Minibinder designs against a DinB-like domain-containing protein

The target is a DinB-like domain-containing protein from unclassified Gemmatimonadota.

Target sequence: MTIARNRITRELPPQITECLDLLDEAQIWWRPNDGSNAVGNLVIHLCGATRHFLGRGVGGSDYVRDRDGEFAERGPIPTSALRTLLGGTVAEADRVIAALTPERLLEPVRGIDAPMTVLQCLMRMSHHWAYHTGQIVFVTKLLREGSVSDLFRRTMVK

Starting binder sequence: MSFEEIVAELIERNEDRLGTGEGVQDLVDQRADAILAASPSLTPEEIAARMDYALAEVVKIHERYQ

Structure prediction before any mutation:
């Protein structure tokens, strides 16, 4: 459970906040075409999925997800509001994972329409965070014409 | 077959797809399934340890293909 908690709450969120710091608001809502998602959409989607699967499914919150709304959003939304959403999502995920005991891992998630164990949920969410963080970093590098900081390389294991 | 050997074989089976989000998702799902399949003979702490082992290897893949 330690690796999943570290990825979701310590290692990946700073990469996303660095990207939000490097992009202006127009760049956050930029899309290469109508079939693609903006950085703003990916942040909202990552938070919506986390609050749904970890917040509600594992932690028992009352969160009601609007998945279609995550991808339909076009802004303008202040970048500070995206940072606040991300910070709150990470804090909830941290509390939920920190409260888990190993005995919970074989239990099903509850209160959502997802037939999975807590184990499967944590492993999928760890990858889901890395996948969308990678997309956000890629778009940020594309739009900024420079490298993001070496902070991202600190997640590598020799 | 040890869990470490299962983890290594799953990397080999998925190697040509590990540059994609879908390929890594399949690897993650296959590792979760391997832990669940062994779970009747494991303590909860052993299950948690296998989860961390499997995810640490996925982190290496994420960093290699990022």

All structures and binding outcomes described here are computed predictions, not measurements.

The first design applies A32->W + D52->F to the starting binder. A32, in helix 2, rests against target M123, while D52, in helix 3, hydrogen bonds to the backbone of target M1, T2 and I3. The pair is predicted to destabilize the complex severely. No reliable binding mode emerges. Tryptophan may crowd M123 and phenylalanine cannot supply aspartate's hydrogen bonds, so either could be responsible.

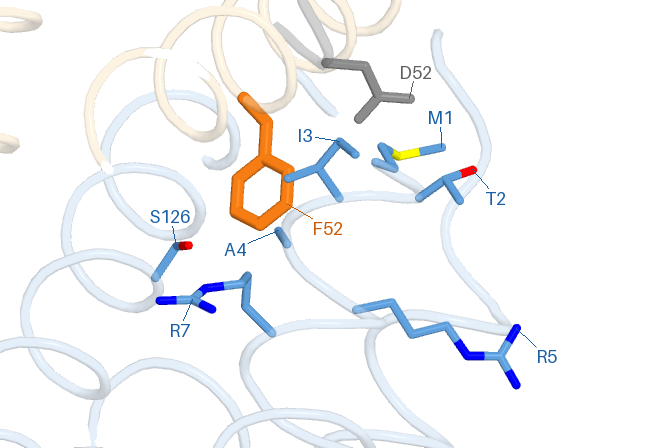
D52->F on the parent's pose near target M1, T2 and I3, with the old side chain gray, the new one orange and target residues blue. Only one of the repeated predictions is pictured each time, with dashes for its possible hydrogen bonds; the text counts only contacts that most of the models share.

H62->Q alters a helix 3 residue that hydrogen bonds to target H127 and touches A130. This design is superior by the score and becomes the parent. Glutamine keeps both partners and adds a hydrogen bond to target R7, while binder L18 gains contact with target Q135. The flexible amide, both donor and acceptor, probably bridges R7 and H127 better than a rigid ring can.

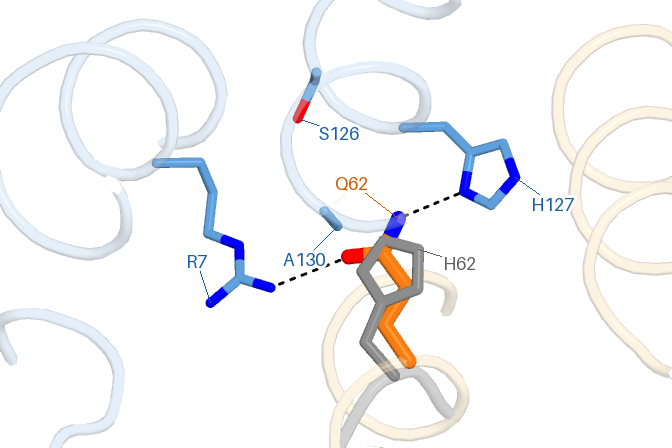
H62->Q with target R7, H127 and A130.

D52->P + Q62->L replaces the aspartate bound to the target's N-terminal backbone and the glutamine linking target R7 and H127. By the score, the result is far inferior to the parent. Its placement on the target is uncertain. Neither new side chain can hydrogen bond, and proline may also distort helix 3, but these effects cannot be separated.

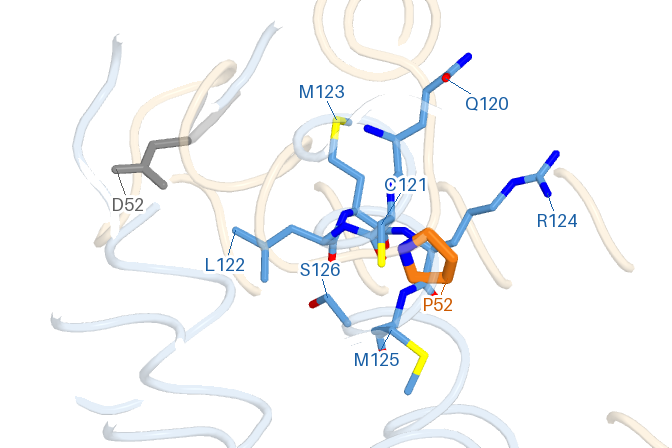
D52->P on the parent's pose, with target L122, M123 and R124.

In L10->G + D52->R, the helix 1 leucine lies against target F138 and L142, and the aspartate again holds the backbone of target M1 to I3. A large destabilization of the complex is predicted. The model finds no dependable arrangement. Glycine gives up hydrophobic surface and weakens helices, while arginine reverses the charge at 52; either might account for the loss.

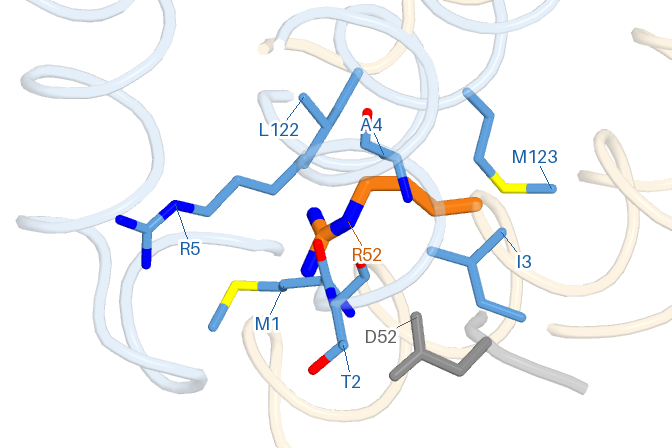
D52->R on the parent's pose, with target M1, T2 and I3.

I11->T changes a helix 1 residue that touches target P32. The design is greatly inferior by the score. With no trustworthy complex to inspect, the cause is unclear, though a smaller, polar side chain could weaken that contact or the packing between the binder's own helices.

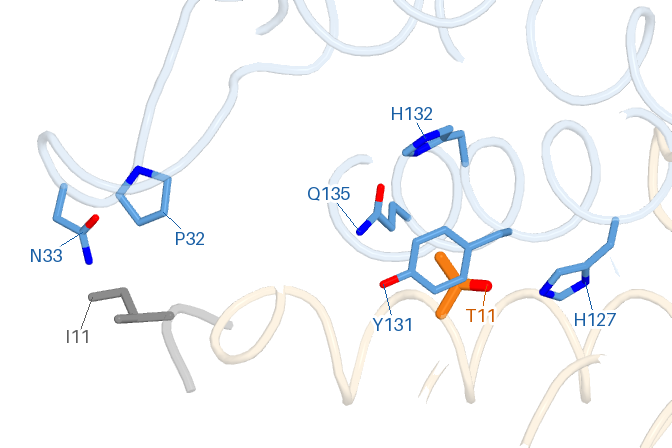
I11->T on the parent's pose, with target P32, N33 and Y131.

Q66->V affects the binder's last residue, which only grazes target Q15, T133 and G134. The score puts it level with the parent, which is kept. Valine makes no consistent contact with the target, suggesting that the glutamine contributes little.

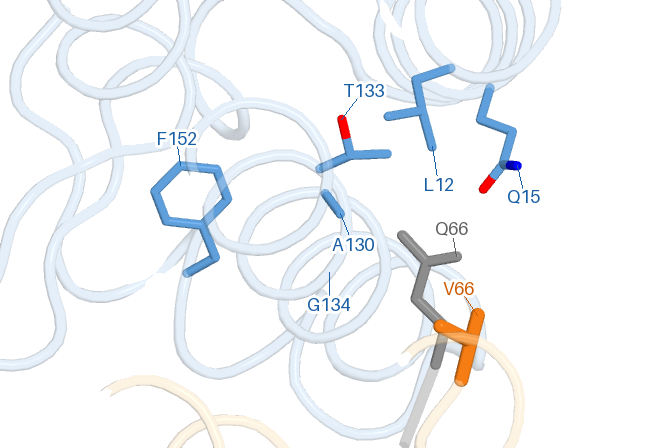
Q66->V with target Q15, T133 and G134.

R17->E + R31->K combines a loop position that has no lasting target contact with a helix 2 position that brushes target M123. Predicted stability is essentially unchanged, and the parent stays. E17 remains free of the target, K31 just reaches M123, and binder L18 loses target Q135. Both replacements are peripheral, which may explain why even a charge reversal is tolerated.

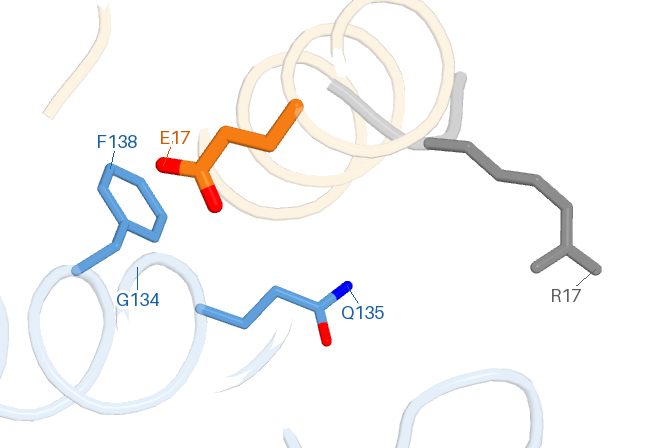
R17->E with target G134, Q135 and F138, the parent laid onto the new pose.

D29->E lengthens the helix 2 acid that forms a salt bridge with target R124. The design is neither superior nor inferior by the score and is not carried forward. Glutamate preserves the bridge, although binder L18 again loses target Q135. The flexible arginine apparently accommodates either acid.

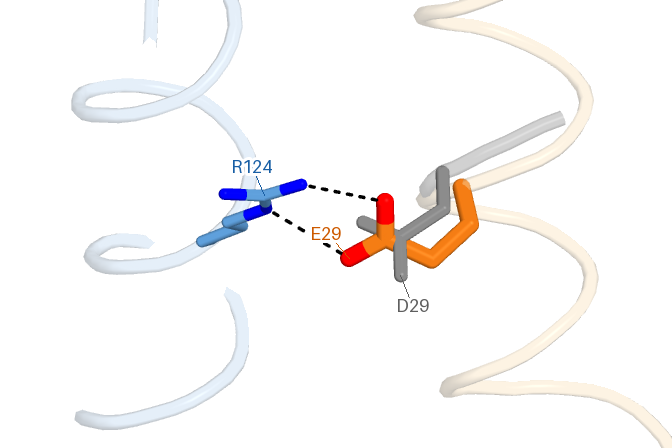
D29->E with target R124.

L18->I swaps a loop leucine that sits against target Y131 and Q135 for its isomer. This replacement is predicted to destabilize the complex sharply. The binder can no longer be placed reliably. Losing Q135 is an unlikely explanation, since other designs do so harmlessly. Branching next to the backbone may instead strain the loop or fit poorly against Y131.

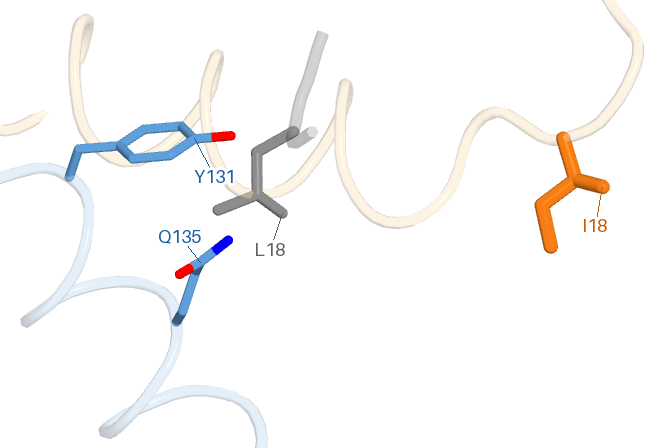
L18->I on the parent's pose, with target Y131 and Q135.

V24->I + D52->E adds one carbon each to the helix 2 valine touching target H127 and the aspartate at the target's N-terminus. The design ties with the parent by the score and is set aside. I24 still meets H127, and E52 keeps the backbone hydrogen bonds to target M1, T2 and I3. The binder settles somewhat differently, with L10 leaving target L142. Conserved chemistry probably explains the tolerance.

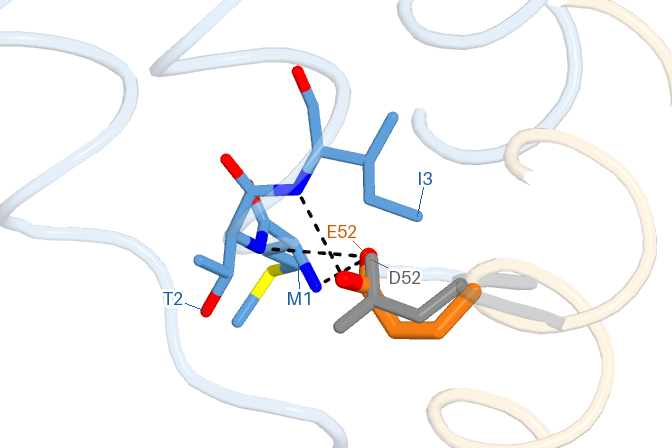
D52->E with target M1, T2 and I3.

Q62->L + Q66->H replaces the glutamine bonded to target R7 and H127, along with the terminal one loosely touching target Q15, T133 and G134. The combination is far inferior by the score. It yields no credible bound structure. Both designs containing L62 fare badly, which casts suspicion on the lost hydrogen bonds, although leucine is never tested alone.

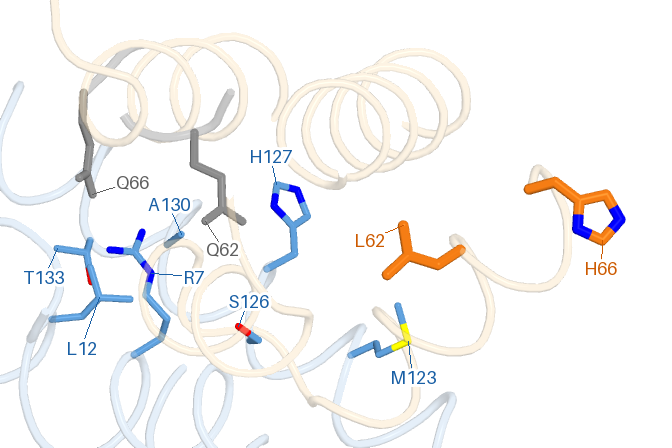
Q62->L + Q66->H on the parent's pose, with target R7, H127, A130 and T133.

V59->T puts a hydroxyl on the helix 3 residue lying against target R7. The replacement is predicted to destabilize the complex. T59 still touches R7 and also reaches target F152 and M156. Binder E63 gains target F152 but loses its salt bridge to R7, and binder L10 and L18 lose target L142 and Q135. A polar group may suit these largely nonpolar surroundings poorly, and the broken bridge could add to the cost.

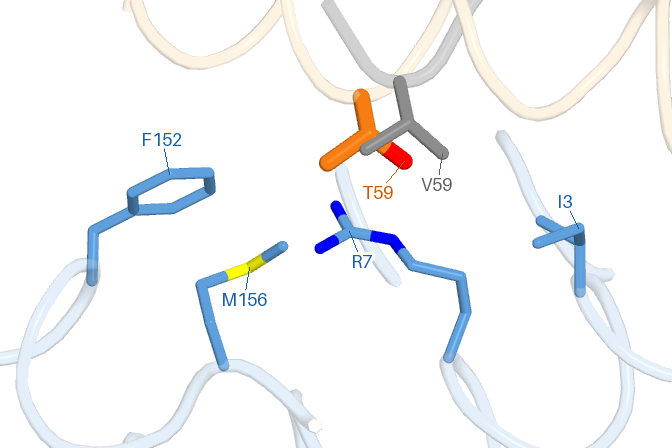
V59->T with target I3, R7, F152 and M156.

M51->G removes a helix 3 side chain nestled among target M1, L105, L119, L122 and M123. The score ranks this design far inferior to the parent. No convincing docked arrangement remains. Glycine would leave the hydrophobic pocket empty and loosen the helix, both plausible causes.

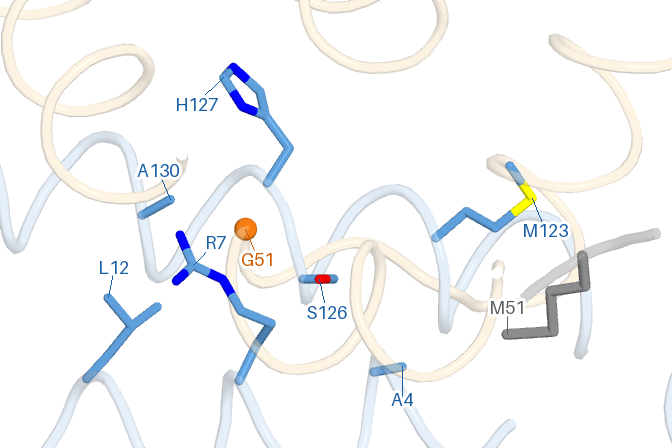
M51->G on the parent's pose, with target A4, M123 and S126.

R31->L + D52->E changes the arginine at the edge of target M123 and the aspartate bonded to the backbone of target M1 to I3. This pair is predicted to stabilize the complex greatly, and the design becomes the parent. L31 still only skims M123, while E52 touches T2 and hydrogen bonds to the I3 backbone. Binder L10 and L18 lose target L142 and Q135. The contacts do not explain the gain. Leucine might firm up the binder's fold, and E52 brought no benefit alongside I24, but neither replacement is isolated.

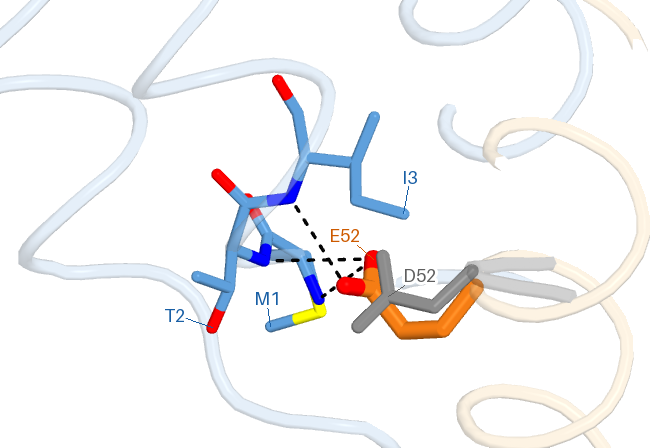
D52->E with target M1, T2 and I3.

A54->G + Q66->D alters a helix 3 alanine in marginal contact with target M123 and the terminal glutamine, which in this parent hydrogen bonds to target Q15. Predicted stability hardly moves, so the parent is retained. G54 makes no regular target contact, D66 touches target T155 instead of Q15, and binder A32 loses target M123. Neither original side chain appears essential.

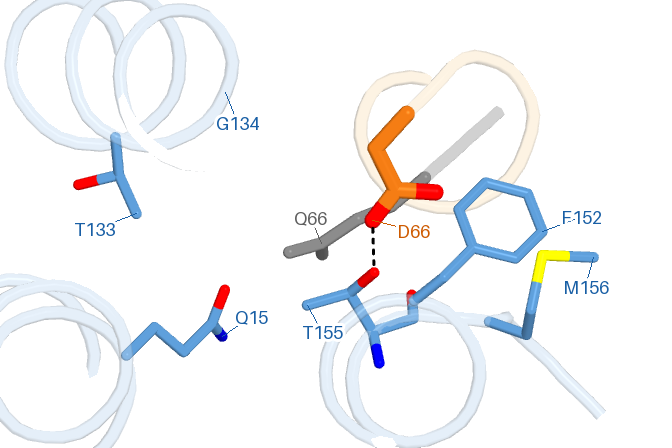
Q66->D with target Q15, F152 and T155.

E52->P replaces the glutamate that touches target T2 and hydrogen bonds to the I3 backbone. Proline is far inferior by the score. It still touches I3, but the hydrogen bond disappears and the binder repositions: L36 loses target L119, and I47 and M51 lose target L105. Proline probably both removes a polar anchor and bends helix 3, disturbing the neighboring hydrophobic contacts.

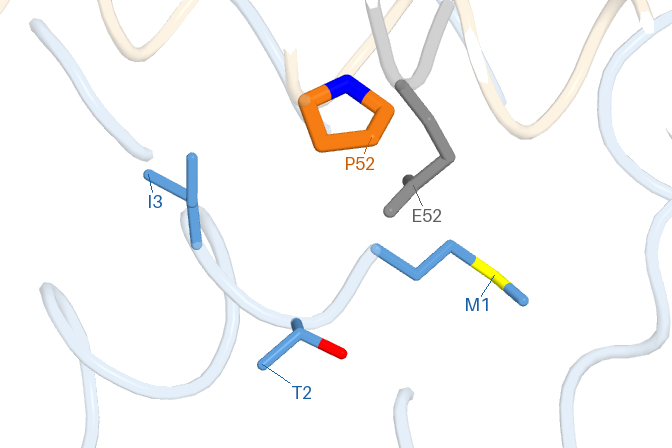
E52->P with target M1, T2 and I3.

The best design overall carries R31->L + D52->E + H62->Q. It is far superior to the starting binder by the score, and its interface is predicted with confidence.

Final binder sequence: MSFEEIVAELIERNEDRLGTGEGVQDLVDQLADAILAASPSLTPEEIAARMEYALAEVVKIQERYQ

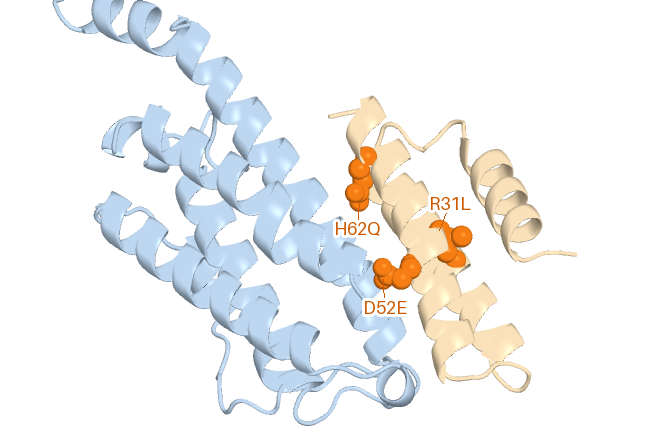
The final complex, with the target pale blue, the binder pale orange and the side chains that differ from the start as orange spheres.

The predictions favor a binder that covers the target's hydrophobic patch at L105, L106, L119, L122 and M123 with nonpolar side chains from helices 2 and 3. Binder M51 is central, and glycine there is strongly disfavored. V28, A32, I35, L36, I47 and L55 surround it in the model, though none is tested alone.

Around this patch, the predictions favor specific polar partners. Binder position 52 suits an acid, aspartate or glutamate, facing the backbone at the start of the target's first helix, where amide groups are likely exposed. Position 62 suits glutamine bridging target R7 and H127, and either acid at 29 pairs with target R124. Valine is preferred to threonine at 59, beside the salt bridge from binder E63 to target R7. Leucine at 31 is favored together with E52, while positions 17, 54 and 66 appear tolerant.

The replacements to avoid are proline at 52, threonine at 11 and isoleucine at 18. Phenylalanine or arginine at 52, leucine at 62, tryptophan at 32 and glycine at 10 are also suspect, but each appears only alongside another replacement.